# Nanobody variants against a DUF1273 domain-containing protein

The target was a DUF1273 domain-containing protein from *Papillibacter cinnamivorans*.

Target sequence: MNDKQKICCFSGHRPAKLSFGYDEEHPDCLRLKIRLLSLIDEMSKKGVTTFLTGMAQGVDIFAAEAVIDIRRTYPEDKIRLIAVIPYEGQADRWNEKYRERYFNILAKSDDVITLQHRYTDNCMLERDRYMVDSSAYLIAVYNGSKGGTKYTIDYAIKKGLDVTIINPNTLVRENIPPSILKDLTR

Starting nanobody, numbered sequentially along the chain: EVQLVESGGGVVQPGGSLRLSCAASGFRLRFYPMSWVRQAPGKGPEWVSRIEALDGTTYYADSVKGRFTISRDNSKNTLYLQMNSLRPEDTALYYCARWDFDTQEFESSSQGTLVTVSS

Here is the predicted structure of the unmutated complex.
Amino acid sequence: MNDKQKICCFSGHRPAKLSFGYDEEHPDCLRLKIRLLSLIDEMSKKGVTTFLTGMAQGVDIFAAEAVIDIRRTYPEDKIRLIAVIPYEGQADRWNEKYRERYFNILAKSDDVITLQHRYTDNCMLERDRYMVDSSAYLIAVYNGSKGGTKYTIDYAIKKGLDVTIINPNTLVRENIPPSILKDLTR
Amino acid sequence: EVQLVESGGGVVQPGGSLRLSCAASGFRLRFYPMSWVRQAPGKGPEWVSRIEALDGTTYYADSVKGRFTISRDNSKNTLYLQMNSLRPEDTALYYCARWDFDTQEFESSSQGTLVTVSS
Repeated sequence: MNDKQKICCFSGHRPAKLSFGYDEEHPDCLRLKIRLLSLIDEMSKKGVTTFLTGMAQGVDIFAAEAVIDIRRTYPEDKIRLIAVIPYEGQADRWNEKYRERYFNILAKSDDVITLQHRYTDNCMLERDRYMVDSSAYLIAVYNGSKGGTKYTIDYAIKKGLDVTIINPNTLVRENIPPSILKDLTR
Repeated sequence: EVQLVESGGGVVQPGGSLRLSCAASGFRLRFYPMSWVRQAPGKGPEWVSRIEALDGTTYYADSVKGRFTISRDNSKNTLYLQMNSLRPEDTALYYCARWDFDTQEFESSSQGTLVTVSS
């Protein structure tokens, strides 16, 4: 297993929770992708060499593609992408364009870890825990809503990770609110 | 460490040209909006030009449009300002600035490079 201090994982919203939805030509989507590039570059300068993505639609896929772009453009950084798949059929019900994109990213990944064969009710959360447990850093794109991204942030904070929270609309790095810290101590 | 170092300033006659450089280190220029700002003696700072991250779309202040060109070379991590048809009112300290996503402002830590346009 790689040194956790050199590993960063991602968390973030699916398209339905993003202001631009599935319209990736929207300027806000392009700006989010630029922000992810800047954050990955910052992590690389800190000595991070391995990035984990959960390959969900939305932020996870944007982050995966950003890592691949930087790896291709700046091979001297020697960064790696590892896809962490919650179950074998993750993309089975996705439209053809998104499924093709999904498998193209997997083919370009330095490793693919598939955690289980079949869907279970908690498989997405178990994937998130696996990534956090393997990492020292989390980059989360988070709008304040309940769901898997909040869960992953809460878990990462409990585990003592260095957590970066980015507002998907402003792209501003946010401090961890005291209310999140109180939720974690219950 | 994030650093910006400007060069290429000097004394030039009206109608002349200069090319300013801004060498960036500690970050990759292509991932940030970048700008040029100038400050004439005894005056406040004035925005000159901006280049967007990624697509490289450029914007100019009306006072320099058609005379100045902002560009970047990602392989050298360097921002440029080509200044043509220089006028005495272009005399200023020129410095580059990087967009800070967190403060949502352009920030500079550099000393700048002096451009003097006089006969």

All structures and binding outcomes below were computed, and none was measured experimentally.

## The acidic patch and neighboring nonpolar surface

The first variant was p.Arg28Gly/p.Arg30Lys/p.Asp102Phe. Binder Arg28 had formed salt bridges with target Asp41, Glu76 and Asp77, binder Arg30 with target Asp69, and binder Asp102 with target Arg35 and Arg173. The variant was predicted to fall far short of the starting design, which remained the incumbent. No reliable binding geometry emerged, possibly because charge pairing was lost, though no single mutation could be blamed.

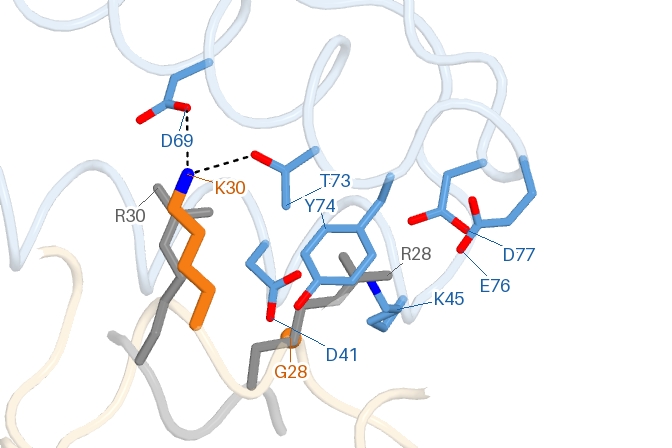
The p.Arg28Gly/p.Arg30Lys sites near target Asp41, Asp69, Glu76 and Asp77, with old side chains gray, new ones orange and target residues blue. Dashes in these pictures mark polar contacts in a single prediction; the description keeps to bonds found in a majority of the models.

The mutation p.Leu54Phe enlarged a side chain lying against target Ile34 and Leu37. Judged against the incumbent, its modelled hold was looser. The phenylalanine kept those contacts and reached target Asp69, while binder Arg30 gained a hydrogen bond to target Thr73, so the contacts did not explain the decline.

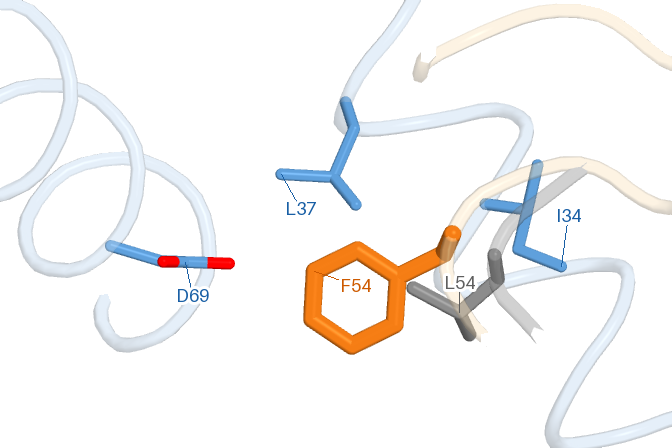
The p.Leu54Phe site with target Ile34, Leu37 and Asp69.

In p.Arg30Leu/p.Phe31Trp/p.Leu54Tyr, the replaced arginine had paired with target Asp69, and the leucine had touched target Ile34 and Leu37. The phenylalanine had nestled among target Leu37, Ser38, Asp41, Ile70 and Tyr74. This variant was expected to come out ahead if tested, and it became the incumbent. Binder Trp31 kept the same neighbors, Leu30 grazed target Thr73 and Tyr74, and binder Tyr54 touched target Leu37 and hydrogen-bonded to Asp69. The salt bridge from position 30 appeared dispensable, but the source of the gain was not isolated.

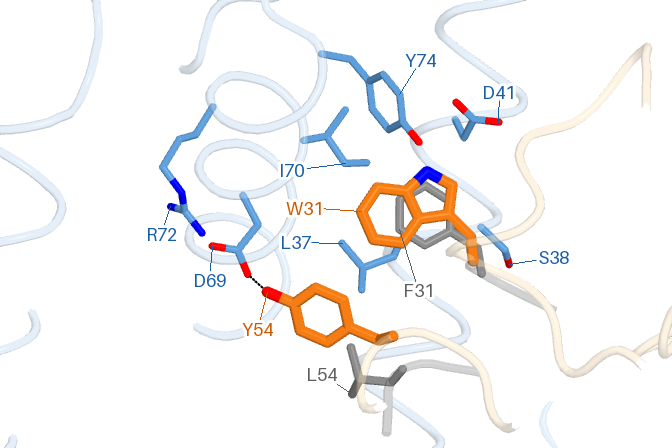
The p.Phe31Trp/p.Leu54Tyr sites with target Leu37, Asp69, Ile70 and Tyr74.

Next, p.Arg28Ile replaced the arginine that rested on target Tyr74 and paired with Asp41, Glu76 and Asp77, close to the target's like-charged Lys45. This binder was predicted to underperform the incumbent by a wide margin and could not be placed with confidence. A branched hydrocarbon probably suited such a charged patch poorly, since it offered neither salt bridges nor side-chain hydrogen bonds.

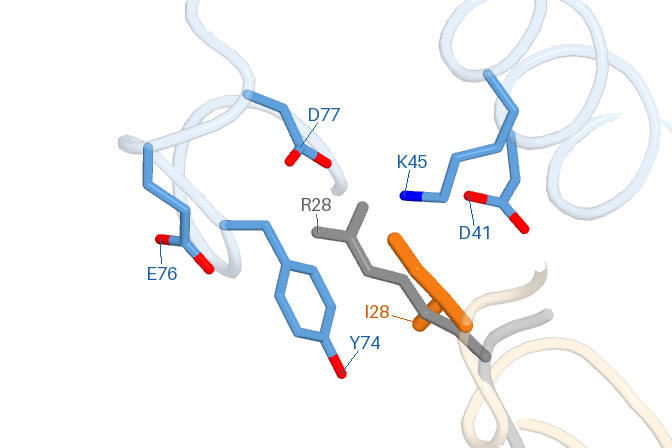
The p.Arg28Ile site with target Asp41, Lys45, Glu76 and Asp77.

## The central pocket and its charged flanks

The variant p.Tyr54Ala/p.Asp102Tyr changed the tyrosine bonded to target Asp69 and the aspartate paired with target Arg35 and Arg173. Its computed hold was much looser than the incumbent's, and no dependable complex was found. Reduced packing at binder position 54, loss of charge at 102, or both could have been responsible.

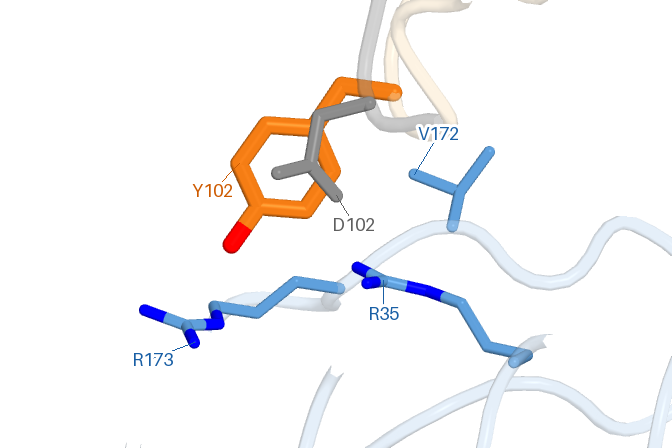
The p.Asp102Tyr site with target Arg35, Val172 and Arg173.

The single mutation p.Trp31Arg exchanged the ring seated in the pocket formed by target Leu37, Ser38, Asp41, Ile70 and Tyr74. The prediction put it far behind the incumbent, without a settled binding mode. Although target Asp41 offered a possible partner, burying a charge among largely nonpolar side chains was probably too costly.

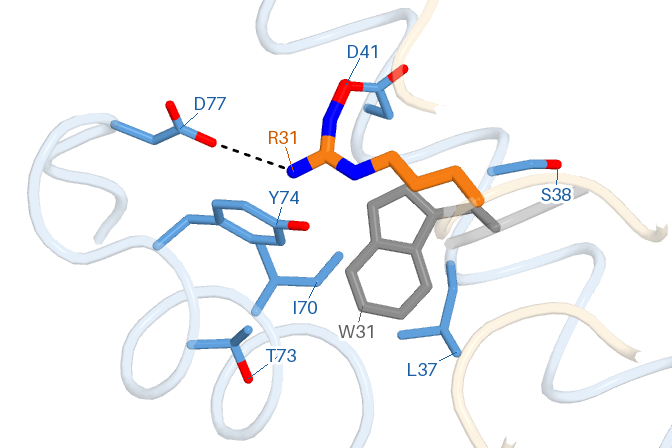
The p.Trp31Arg site with target Leu37, Asp41, Ile70 and Tyr74.

With p.Arg28His, an imidazole replaced the arginine that bridged target Asp41, Glu76 and Asp77 beside Lys45. This binder was predicted to outbind the incumbent and was carried forward. Its His28 lay against target Asp41, Tyr74 and Asp77, hydrogen-bonded to Lys45 and Asp77, and used its backbone to bond to Asp41. Elsewhere, binder Tyr32 gained a hydrogen bond to the target Ser38 backbone, and binder Gln104 lost contact with target Val172. Histidine plausibly suited this mixed-charge patch because it turned repulsion from the lysine into a hydrogen bond while still engaging the acids, which isoleucine could not do.

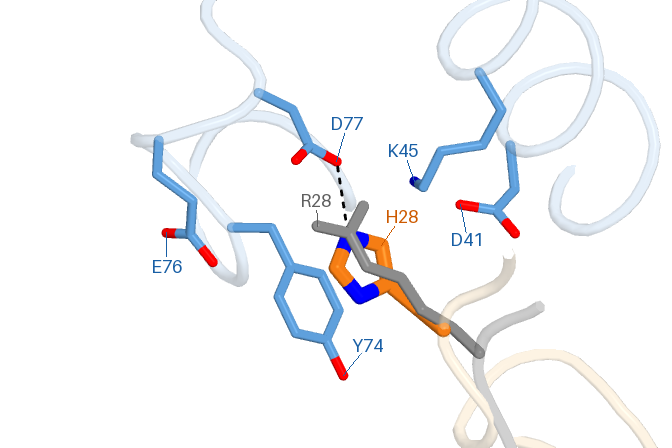
The p.Arg28His site with target Asp41, Lys45, Tyr74 and Asp77.

The pair p.Trp31Ile/p.Gln104Val altered the pocket tryptophan and a glutamine bonded to the backbone of target Thr170. Against the new incumbent, the modelled grip was far weaker. The binder shifted, and its Tyr54 lost the hydrogen bond to target Asp69. Binder Ile31 retained the pocket contacts except target Thr73, while binder Val104 only brushed target Val172. Poorer pocket filling and lost hydrogen bonds may each have contributed.

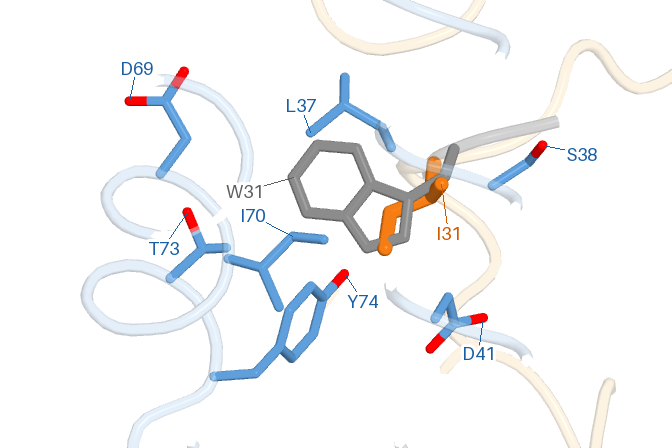
The p.Trp31Ile site with target Leu37, Ile70, Thr73 and Tyr74.

The next variant was p.Leu30Tyr/p.Tyr32Arg/p.Phe101Tyr. Binder Leu30 had touched target Tyr74, binder Tyr32 had bonded to target Ser38, and binder Phe101 had covered target Ile34, Arg35 and Ser38. In a test, it would be expected to trail the incumbent. Binder Tyr30 met target Thr73 and Tyr74, and binder Tyr101 met target Arg35 and Leu171. Binder Arg32 formed a salt bridge with target Glu42 but gave up Ser38 and approached the target's Arg35 and Arg173. That repulsion may have outweighed the new pairing, although the mutations were not separated.

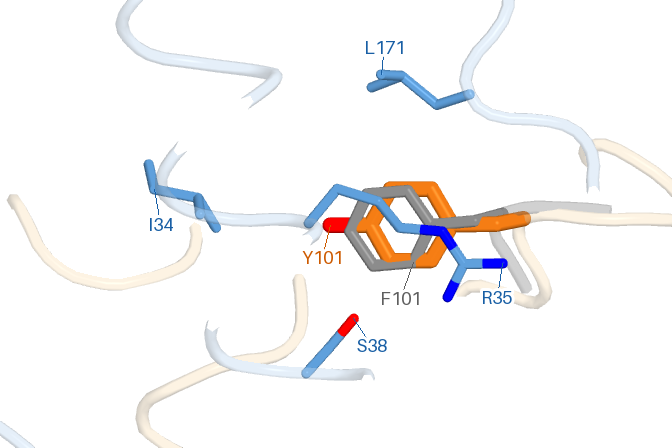
The p.Phe101Tyr site with target Ile34, Arg35, Ser38 and Leu171.

## The pocket and the target's arginine pair

The variant p.Trp31Leu/p.Asp102Glu kept a hydrophobic residue where tryptophan had filled the pocket, and an acid where aspartate had engaged target Arg35 and Arg173. It was predicted to bind much less well than the incumbent, and its placement was uncertain. Shape and reach may therefore have mattered beyond chemical class at one or both sites.

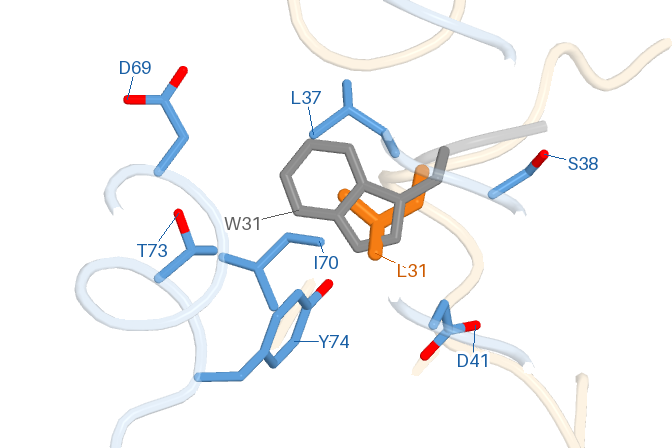
The p.Trp31Leu site with target Leu37, Asp41, Ile70 and Tyr74.

The mutation p.Trp31Arg then recurred in the binder carrying His28, where the tryptophan touched target Leu37, Asp41, Ile70, Thr73 and Tyr74. The computed hold was again far looser than the incumbent's. No credible complex formed, consistent with a pocket that disfavored charge in either background.

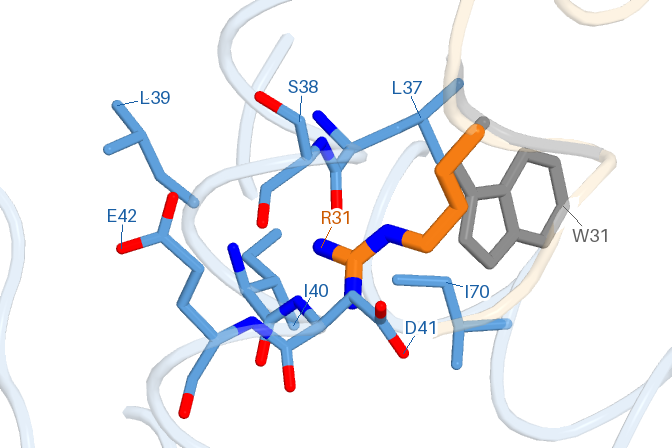
The p.Trp31Arg variant laid onto the earlier design's pose, with target Leu37, Ser38, Asp41 and Ile70.

In p.Asp102Ile, the only change was to the aspartate that paired with target Arg35 and Arg173 and hydrogen-bonded to the latter's backbone. The variant was expected to finish far behind the incumbent and had no well-defined position on the target. This isolated the importance of the aspartate, probably because a nonpolar side chain could neither balance the arginines nor accept the backbone hydrogen bond.

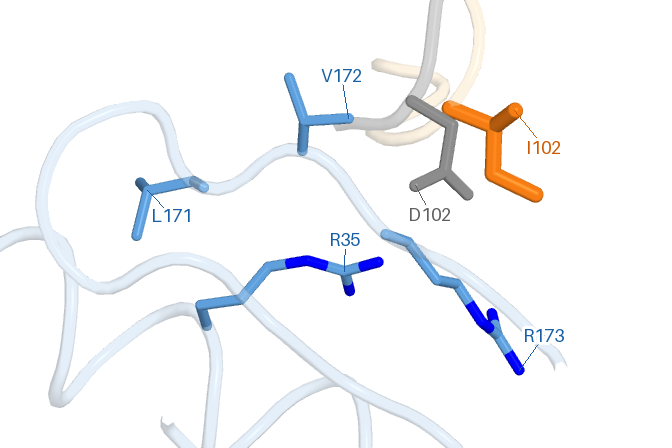
The p.Asp102Ile site with target Arg35, Leu171, Val172 and Arg173.

The mutation p.Trp31His put a smaller, more polar ring in place of the indole lying among target Leu37, Ile70 and Tyr74. This binder fell well below the incumbent in predicted binding, and its orientation was unresolved. Aromatic character alone seemed insufficient, with the pocket apparently needing a broad hydrophobic face.

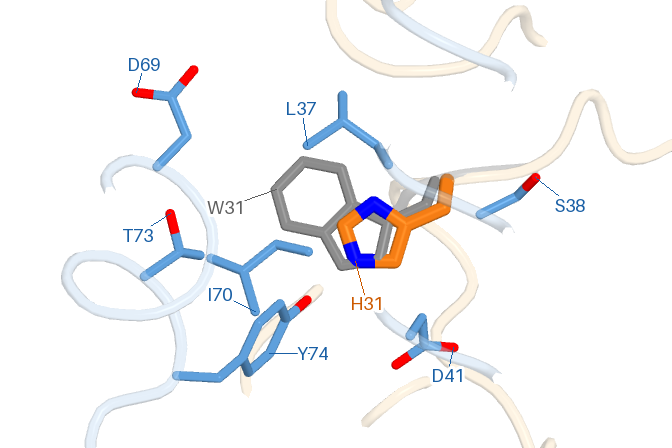
The p.Trp31His variant laid onto the earlier design's pose, with target Leu37, Ile70 and Tyr74.

With p.Asp102Met, a flexible, neutral side chain replaced the partner of target Arg35 and Arg173. Relative to the incumbent, the modelled hold was much weaker. The methionine found no consistent contact; binder Ala53 also lost target Ile34, while binder Trp31 gained target Ser38. Flexibility apparently did not compensate for the missing carboxylate.

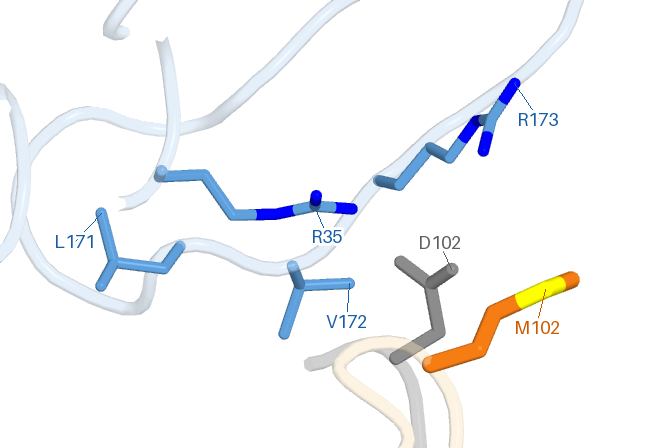
The p.Asp102Met site with target Arg35, Val172 and Arg173.

The variant p.Trp31Phe/p.Tyr54Leu restored the starting residues in place of the pocket tryptophan and the tyrosine that touched target Leu37 and bonded to Asp69. It was predicted to come out ahead of the incumbent and replaced it. Binder Phe31 contacted target Leu37, Asp41, Ile70 and Tyr74, binder Leu54 lay against target Ile34 and Leu37, and binder Gln104 regained target Val172. Nonpolar packing may have been worth more than the lost hydrogen bond, but neither reversion was assessed alone. The result also hinted that p.Arg30Leu had driven the earlier gain from p.Arg30Leu/p.Phe31Trp/p.Leu54Tyr.

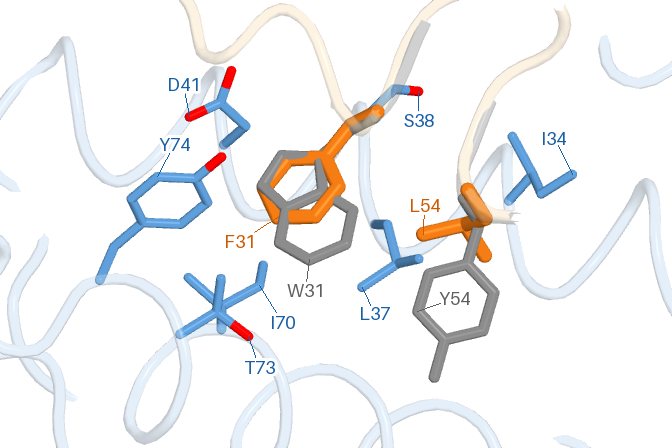
The p.Trp31Phe/p.Tyr54Leu sites with target Ile34, Leu37, Ile70 and Tyr74.

## The whole interface

The best design overall differed from the start only by p.Arg28His/p.Arg30Leu. Its interface was modelled with confidence, and its predicted binding was far better than that of the starting nanobody.

Final sequence: EVQLVESGGGVVQPGGSLRLSCAASGFHLLFYPMSWVRQAPGKGPEWVSRIEALDGTTYYADSVKGRFTISRDNSKNTLYLQMNSLRPEDTALYYCARWDFDTQEFESSSQGTLVTVSS

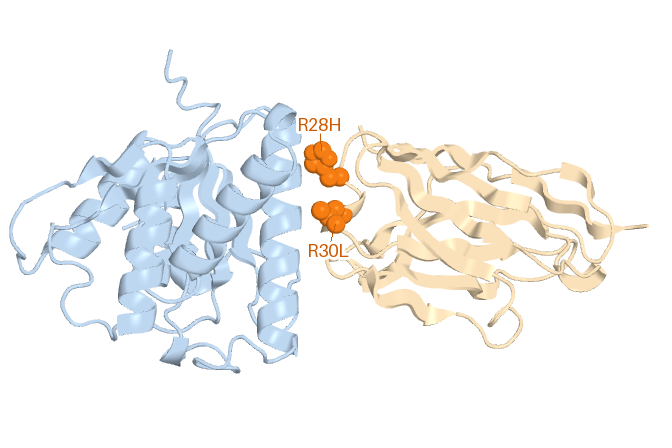
The final complex, with the target pale blue, the binder pale orange and side chains that differ from the start as orange spheres.

The predictions favored an interface carried by binder positions 28, 31 and 102. Position 28 needed a polar side chain, preferably histidine, able to engage both the acids and Lys45 of the target. Position 31 needed a large hydrophobic ring, phenylalanine or tryptophan, against target Leu37, Ile70 and Tyr74. Position 102 called for aspartate facing target Arg35 and Arg173; every variant lacking it fared far worse, although glutamate was tried only alongside another mutation.

Around these anchors, the favored binder had leucines at 30 and 54 and retained Tyr32, Phe101 and Gln104. The predictions argued against isoleucine at 28, arginine or histidine at 31, phenylalanine at 54 and nonpolar residues at 102. Less directly, combined mutations cautioned against aliphatic residues at 31 and added positive charge near the target's arginines.